The target is a copper(I)-binding protein from Hyphomicrobiales: MIDRRSLLAAPALLVTVPAFAHSYRHGDLMIGHAWCLPSEGATTRAFMPLAVVQDQPDALVSARTEAAEAVEFRPVAGGPAAPRWDIVPRRPIGMRSDGPHLLLTGLKRPLKVRDRFPLTLVFQRNGAKEVEVWVERAPYST

The starting design is an 80-residue minibinder: QPFSVEDLIDIDFSDFQLYDFKQMFSHYLEELAEQGKLSKKVYERIVEELKKRGKISDEIYESLKYDGDFFDDFWKSVKQ

Predicted starting complex, target first:
């Protein structure tokens, strides 16, 4: 991995497997590219794929960001907020605007395309991980 | 139990968007490569088995089948 990087300009964002910046490995969690829709209102939807590699489950148990008052888990489109989001081995979570997603509520400012902000995800087994959320109209559009 | 080829071909990616799939799939492939269980032939088997089992969408399958760069780019990144 290190041998393929430029000497001084190889930050952590270039650690990911080919062609996909902005993903993370946290213990045995795989956290994909985190992004959210732009918003002038009080809410937005955010997305990232989540999975565990090993045959041991985890769960997303809370999330927080200074950009919003709260982060809700919406594992079923149109369904209620869930208190946790289980991550089952060999059942990766795919999030999308018309499907499973995170809902940010009480946004503290407008979110514009090309904005970025930190989001802390707290996992029951693997602990807390901060990811960078990219404000985009579609994943990898910026 | 170590993650295996048989585990990977049973994972349901049918609801994934293409770029999310490629990202997650690459992580699973890296795990197999780290165990010395991945080659181009094994990769091709995995892709065909996922398709056969209805685990990937037609869009994803077409991208993997007819875009020859994905595995080659992946393999260059991990053989270091």
């Amino acid at each position: 991995m290190i041998d393929r990087r430029s000497l001084l300009a190889a930050p952590a964002l270039l650690v990911t497997v080919p062609a996909f910046a902005h993903s993370y490995r946290h213990g045995d969690l795989m956290i994909g590219h985190a992004w959210c829709l732009p918003s002038e209102g009080a809410t937005t939807r955010a997305f990232m794929p989540l999975a565990v590699v090993q045959d041991q489950p985890d769960a997303l148990v809370s999330a927080r960001t200074e950009a919003a008052e709260a982060v809700e888990f919406r594992p079923v489109a149109g369904g209620p907020a869930a208190p946790r989001w289980d991550i089952v081995p060999r059942r990766p979570i795919g999030m999308r605007s018309d499907g499973p997603h995170l809902l940010l509520t009480g946004l503290k400012r407008p979110l514009k395309v090309r904005d970025r902000f930190p989001l802390t995800l707290v996992f029951q087994r693997n602990g807390a991980k901060e990811v960078e959320v990219w404000v985009e109209r579609a994943p990898y559009s910026t | 139990q170590p993650f295996s080829v048989e585990d990977l071909i049973d994972i349901d990616f049918s609801d994934f968007q293409l770029y999310d799939f490629k990202q997650m799939f690459s992580h699973y492939l890296e795990e197999l490569a780290e165990q010395g269980k991945l080659s181009k032939k094994v990769y091709e088997r995995i892709v065909e088995e996922l398709k056969k089992r209805g685990k990937i969408s037609d869009e994803i399958y077409e991208s993997l089948k007819y875009d020859g760069d994905f595995f080659d780019d992946f393999w260059k990144s991990v053989k270091q």

The site combines strands and loops. The binder's second helix lies across target S23, R25, M30 and P49, while the binder loop before it follows the target from R90 to R96, where arginines flank the uncharged P92, I93 and G94. All structures here are computed, and each outcome is a prediction of how binding changes, with no measurement behind it. Each variant makes one or more swaps in the template, meaning the best binder so far.

What comes of H to M at position 27, where the histidine hydrogen-bonds to target S23 and rests on target M30?

The swap is predicted to be tolerated, with no gain, so the template stays. Methionine lies against target S23, R25 and M30 and makes a backbone hydrogen bond to that arginine as the binder resettles. The added contact may simply offset the lost serine bond.

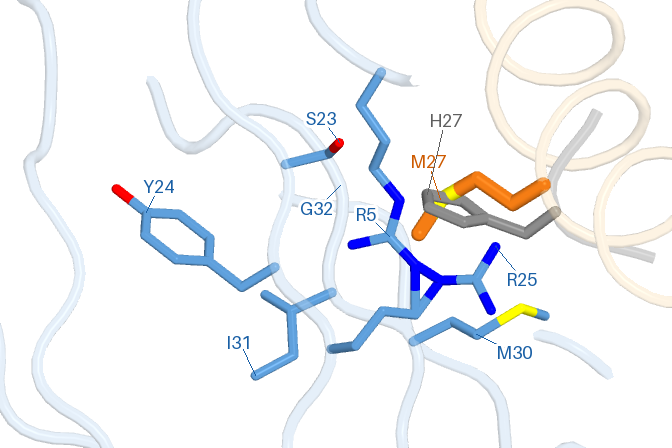
H to M at position 27, with the old side chain in gray, the new one in orange and target residues, including S23, R25 and M30, in blue. In every panel, a dashed line is a polar contact in that particular model; only those that persist from model to model count as bonds in the text.

How does D to Q at position 73 fare, at a spot in the fifth helix with no lasting target contact?

It is computed to be neutral and is not kept. Glutamine also stays clear of the target, which probably explains why removing the charge matters so little.

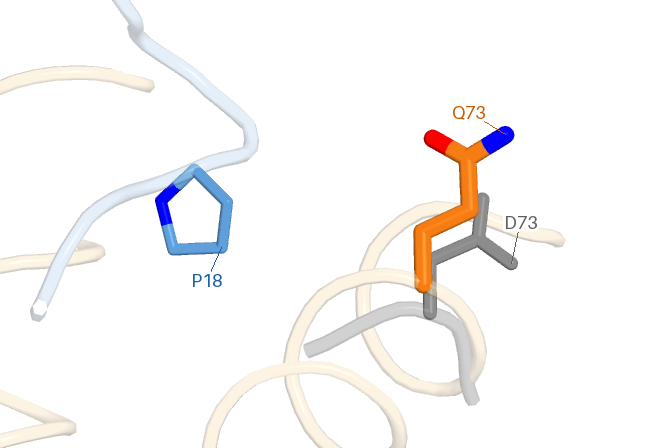
D to Q at position 73, shown with target P18.

What about F to L at position 3, a loop residue that only grazes target V53?

This swap is predicted to be advantageous, and the variant becomes the template. The binder repositions, with leucine against target R90 and the backbone of binder Q1 hydrogen-bonded to the same arginine. Contacts change elsewhere too, so the benefit may lie in the overall fit.

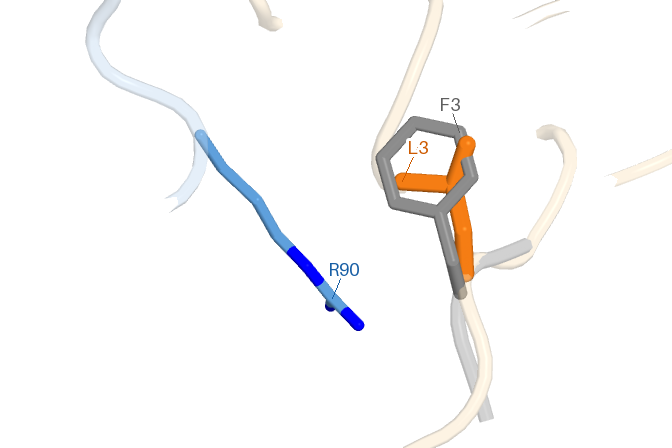
F to L at position 3 beside target R90, with the old binder overlaid on the new pose.

Binder I11 sits in a loop against target R90 and P92. What follows from I to T at position 11?

The change is computed to be favorable and is carried forward. Threonine keeps both neighbors, and in the adjusted pose binder D12 pairs backbone to backbone with target R90, while binder D15 regains a backbone hydrogen bond to target R96. Binder L3 moves from target R90 to V53. A smaller side chain that is still branched near the backbone may let the two loops fit more closely.

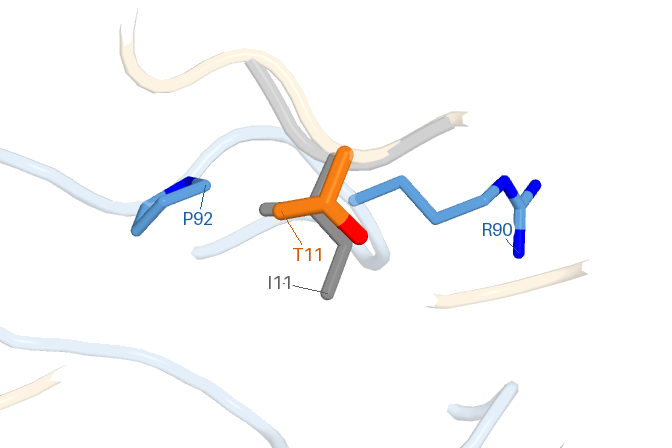
I to T at position 11 beside target R90 and P92, with the old binder overlaid on the new pose.

What happens with L to F at position 3, H to M at position 27 and S to R at position 77 together? The leucine touches target V53, the histidine meets target S23 and M30, and the serine has no regular partner.

The combination is predicted to be advantageous, and all three swaps enter the template. Phenylalanine stays on target V53, methionine adds packing and a backbone hydrogen bond with target R25, and arginine reaches target F20. Binder E30 also gains a salt bridge to target R25. No single swap can take the credit: methionine alone is neutral in the starting design, and the phenylalanine undoes an earlier favorable swap.

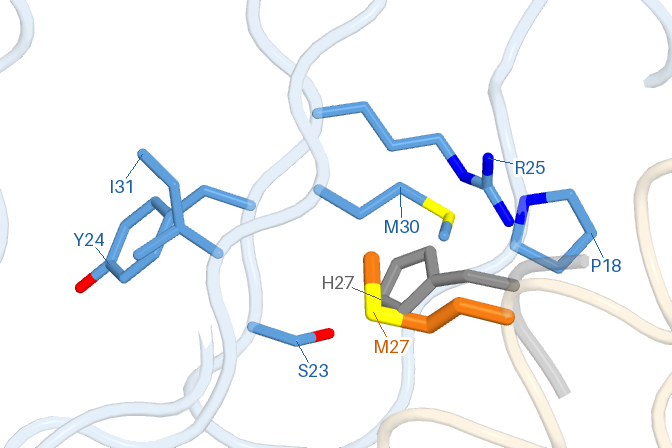
H to M at position 27, with target S23, R25 and M30 among the residues drawn.

Binder F16 covers target P92, I93 and G94. What does F to K at position 16 do?

It is computed to be unfavorable and is dropped. Lysine hydrogen-bonds to the backbone of target P92 and touches target G94, but the binder moves and loses hydrogen bonds to target R96 and H33. A flexible, charged chain seems a poor substitute for a broad ring on this surface.

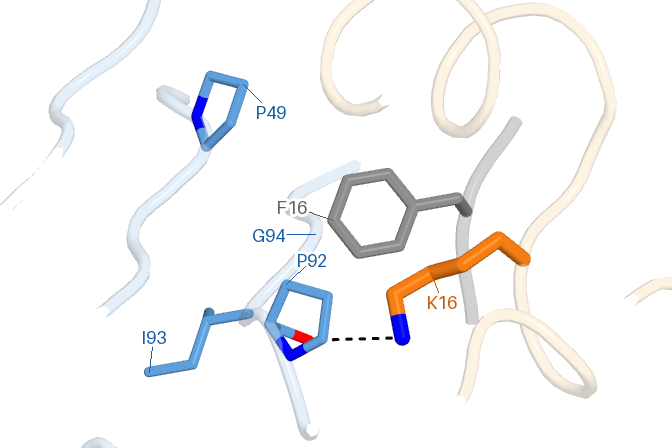
F to K at position 16, with target P49, P92, I93 and G94.

Suppose F to D at position 16 comes with Q to K at position 17 and Y to A at position 28. What follows, given that the old residues rest on target P92 through G94, R96 and M30, respectively?

This variant is predicted to be severely damaging. Neither aspartate nor alanine holds a target contact, and lysine puts a positive charge beside target R96. Lost aromatic packing and charge repulsion could both contribute, in shares that cannot be separated.

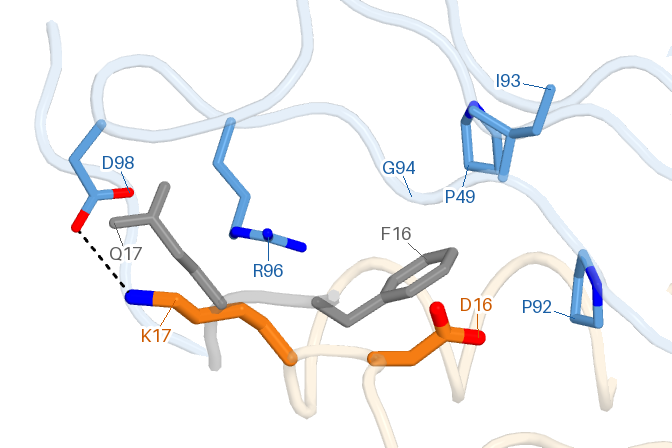
F to D at position 16 and Q to K at position 17, near target P92, I93, G94 and R96.

How do D to W at position 15, M to W at position 27 and R to I at position 77 fare together? The aspartate's backbone bonds to target R96, the methionine spans target S23, R25 and M30, and the arginine leans on target F20.

The set is computed to be strongly unfavorable. Binder W15 spreads over target G94, R96, G99 and P100, and binder W27 still meets target R25 and M30, but both positions lose their backbone hydrogen bonds. Isoleucine only brushes target T16. The bulky rings may push the binder out of register.

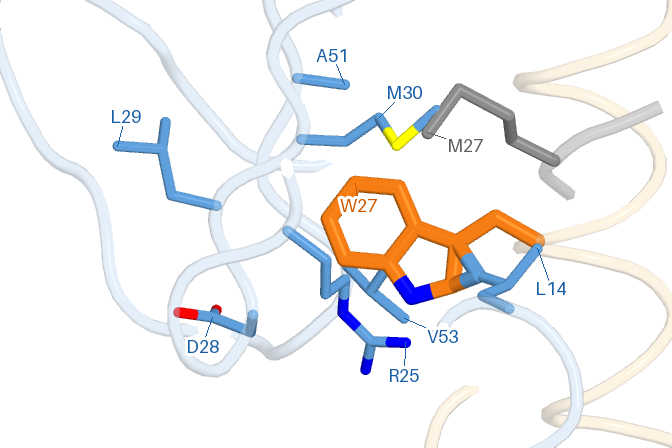
M to W at position 27, with target residues including R25, M30 and V53.

What results from D to R at position 7, M to A at position 27 and R to H at position 77? Beforehand, the aspartate skims target R90, the methionine lies across target S23, R25 and M30, and the arginine touches target F20.

Together they are predicted to be highly damaging. Binder R7 gains a salt bridge to target D55 and a hydrogen bond to the backbone of target V53, but sits near the like charge of target R90. Alanine retains only target M30, while histidine stays on target F20. Repulsion and a thinner interface around target R25, which also loses binder E30, are plausible causes.

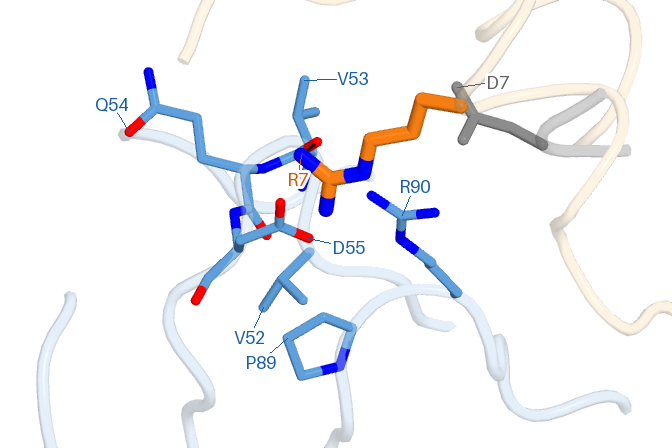
D to R at position 7, near target V53, Q54, D55 and R90.

Binder Y19, in the second helix, touches target P139. What is the effect of Y to V at position 19?

Valine is predicted to be tolerated, leaving the template unchanged. It contacts target P139 and Y140, and binder Q23 gains a hydrogen bond to that tyrosine. The binder's large ring appears dispensable here.

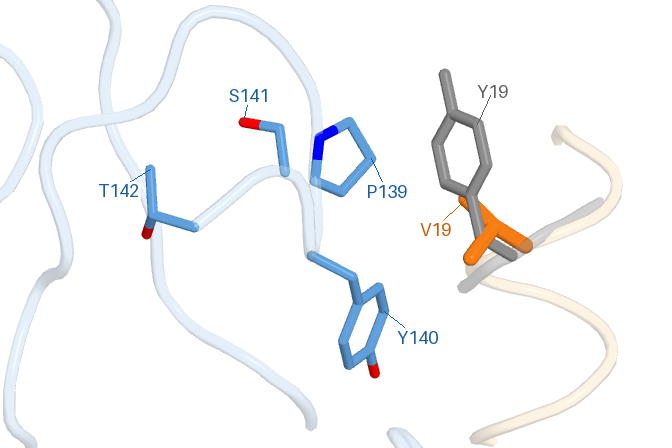
Y to V at position 19, beside target P139 and Y140.

What about Q to R at position 1, Q to I at position 17 and Y to L at position 19? Binder Q1 has no settled contact, while the other two touch target R96 and P139, respectively.

The computed result is neutral, and none is kept. Arginine forms a salt bridge with target D55 but approaches target R90, so attraction and repulsion may cancel. Isoleucine meets target R96 and P139, and leucine meets target Y140.

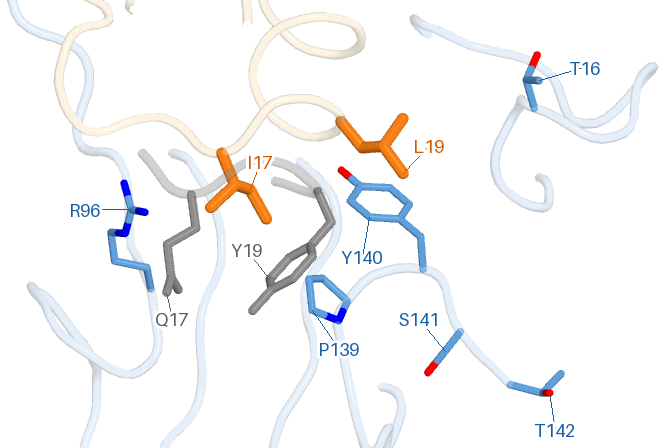
Y to L at position 19 and Q to I at position 17, with target R96, P139 and Y140.

Binder E31 forms a salt bridge with target R25 and touches target V53. How does E to W at position 31 turn out?

It is predicted to be tolerated, without displacing the template. Tryptophan lies against target R25, D28 and V53, while binder M27 loses its hold on that arginine. New packing may roughly repay the lost polar interactions.

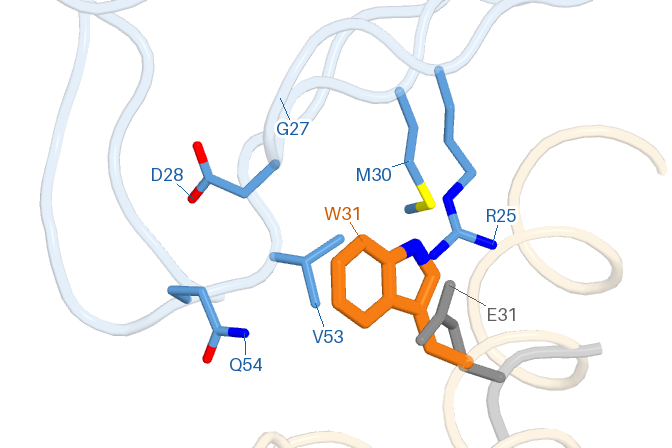
E to W at position 31, near target R25, D28 and V53.

What does Y to A at position 19 do, removing the ring that rests on target P139?

This swap is computed to be neutral and is not adopted. Alanine touches target Y140, which again gains a hydrogen bond with binder Q23. Alongside the valine and leucine variants, this suggests that size matters little here.

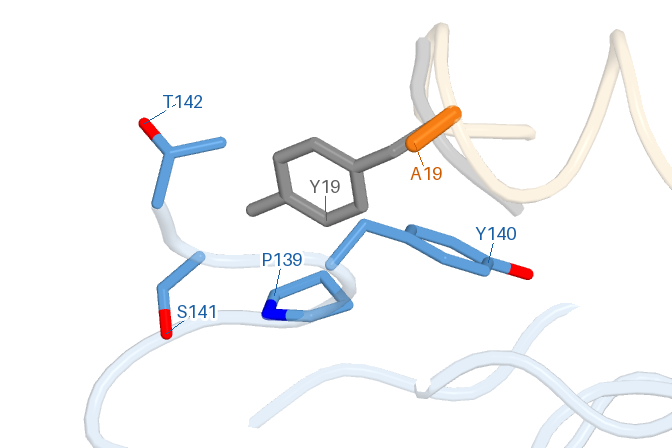
Y to A at position 19, beside target P139 and Y140.

In the binder's loop, F13 lies against target P92. What comes of F to D at position 13?

The swap is predicted to be severely damaging. Aspartate finds no stable partner, and as the binder moves, its D10 loses the salt bridge to target R90 and its T11 leaves target R90 and P92. Aromatic rings stack well on proline, and this one probably anchors the surrounding loop.

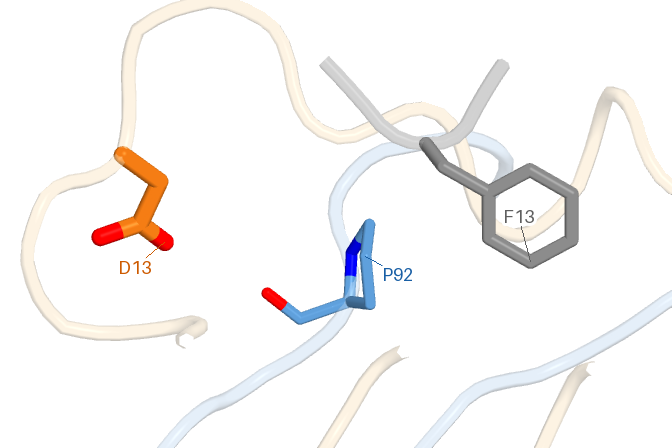
F to D at position 13 with target P92, the old binder overlaid on the new pose.

Binder D10 rests against target R90 in a salt bridge. What happens with D to Q at position 10?

Glutamine is predicted to be tolerated, though the template keeps aspartate. Only a glancing contact with target R90 remains, so the salt bridge seems to contribute little, as is common for charge pairs exposed to water.

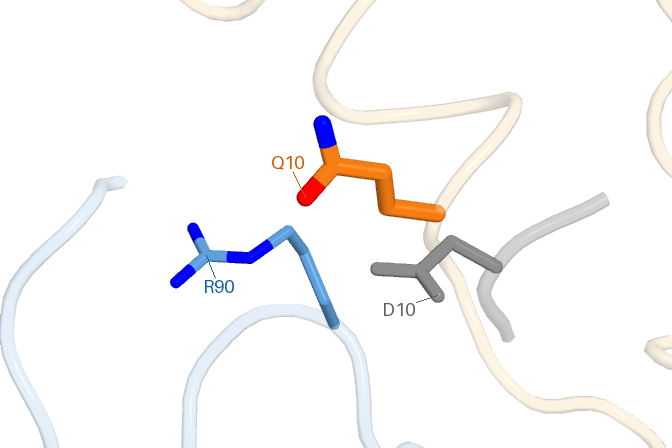
D to Q at position 10, beside target R90.

And D to E at position 7, where the aspartate hardly reaches target R90?

Predicted binding is about the same, and the template stands. The longer side chain forms a salt bridge with target R90 but also nears the negative target D55, which may cancel the benefit.

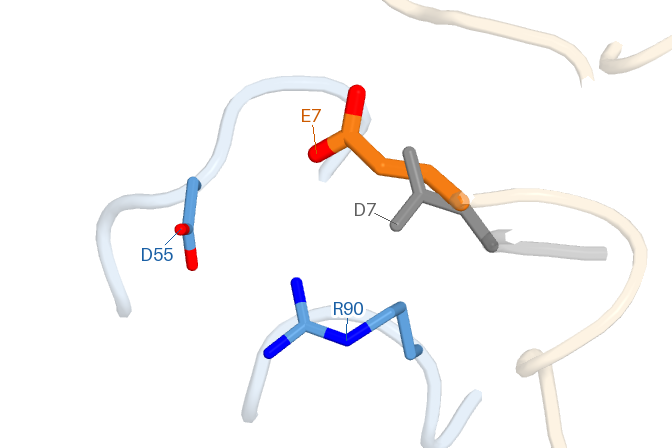
D to E at position 7, with target D55 and R90.

Binder T11 nestles against target R90 and P92. How does T to Q at position 11 fare?

It is computed to be strongly unfavorable. Glutamine only skims target R90, R91 and P92, binder D10 loses its salt bridge, and binder M27 loses its packing against target R25. Both isoleucine and threonine sit firmly here, so a compact, branched shape probably matters more than polarity alone.

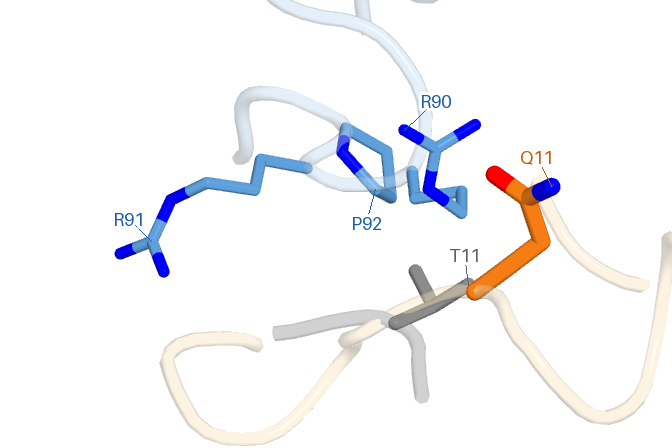
T to Q at position 11, beside target R90, R91 and P92.

What follows from G replacing the ring over target P92, I93 and G94, in the swap F to G at position 16?

This variant is predicted to be damaging. Glycine makes no lasting contact, and in the altered pose binder M24 comes away from target M30 and L50. As with the lysine and aspartate variants, losing the ring appears to unsettle the neighboring helix too.

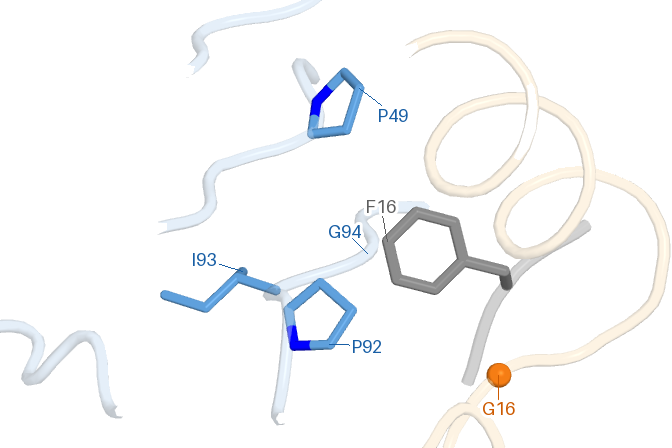
F to G at position 16, with target P49, P92, I93 and G94.

What do D to L at position 10, S to F at position 26 and E to Y at position 30 do together? The acids form salt bridges with target R90 and R25, respectively, and the serine grazes target F20.

The combination is computed to be unfavorable and is set aside. Leucine scarcely meets target R90, neither ring finds a steady partner, and binder M27 loses its contacts with target R25. Since the salt bridge at position 10 is expendable in the glutamine variant, disruption around target R25 is a plausible cause, though no swap is isolated.

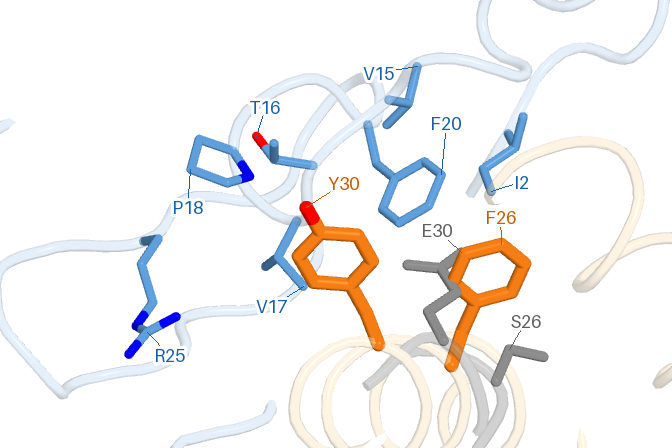
E to Y at position 30 and S to F at position 26, with target residues including F20 and R25.

The best design overall carries I to T at position 11, H to M at position 27 and S to R at position 77, with position 3 back at phenylalanine. It is computed to be far more favorable than the start, and its interface is modelled with confidence.

Its sequence is: QPFSVEDLIDTDFSDFQLYDFKQMFSMYLEELAEQGKLSKKVYERIVEELKKRGKISDEIYESLKYDGDFFDDFWKRVKQ

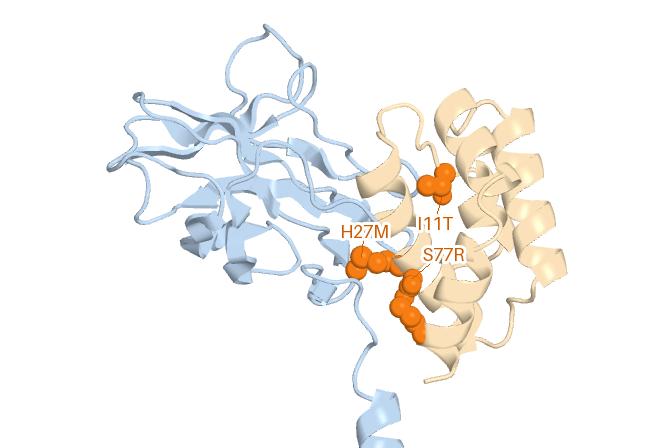
The whole final complex, with the target in pale blue, the binder in pale orange and the side chains that differ from the start as orange spheres.

What, then, does this target want from a binder?

The predictions favor a loop fitted closely to target R90 through R96. That means a small, branched threonine at binder position 11, aromatic rings at positions 13 and 16 over the target P92 patch, and backbone hydrogen bonds from binder D12 and D15. Single swaps give the clearest evidence for positions 11, 13 and 16.

Along the second helix, the favored design covers target M30 with binder M24, M27 and Y28, bonds binder Q23 to the backbone of target H33, and offers the acidic binder E30 and E31 to target R25. Flexible methionine at position 27 and arginine at position 77, which meets target F20, show a predicted benefit only as part of a combination. There is latitude at binder positions 19 and 73, and the salt bridge at either position 10 or 31 can be traded away.

The predictions argue against charged residues or glycine in place of the loop's rings, and against glutamine at position 11. Less certainly, because those swaps come in groups, they disfavor a very bulky or very small residue at position 27 and suggest caution with positive charges beside target R90 or R96.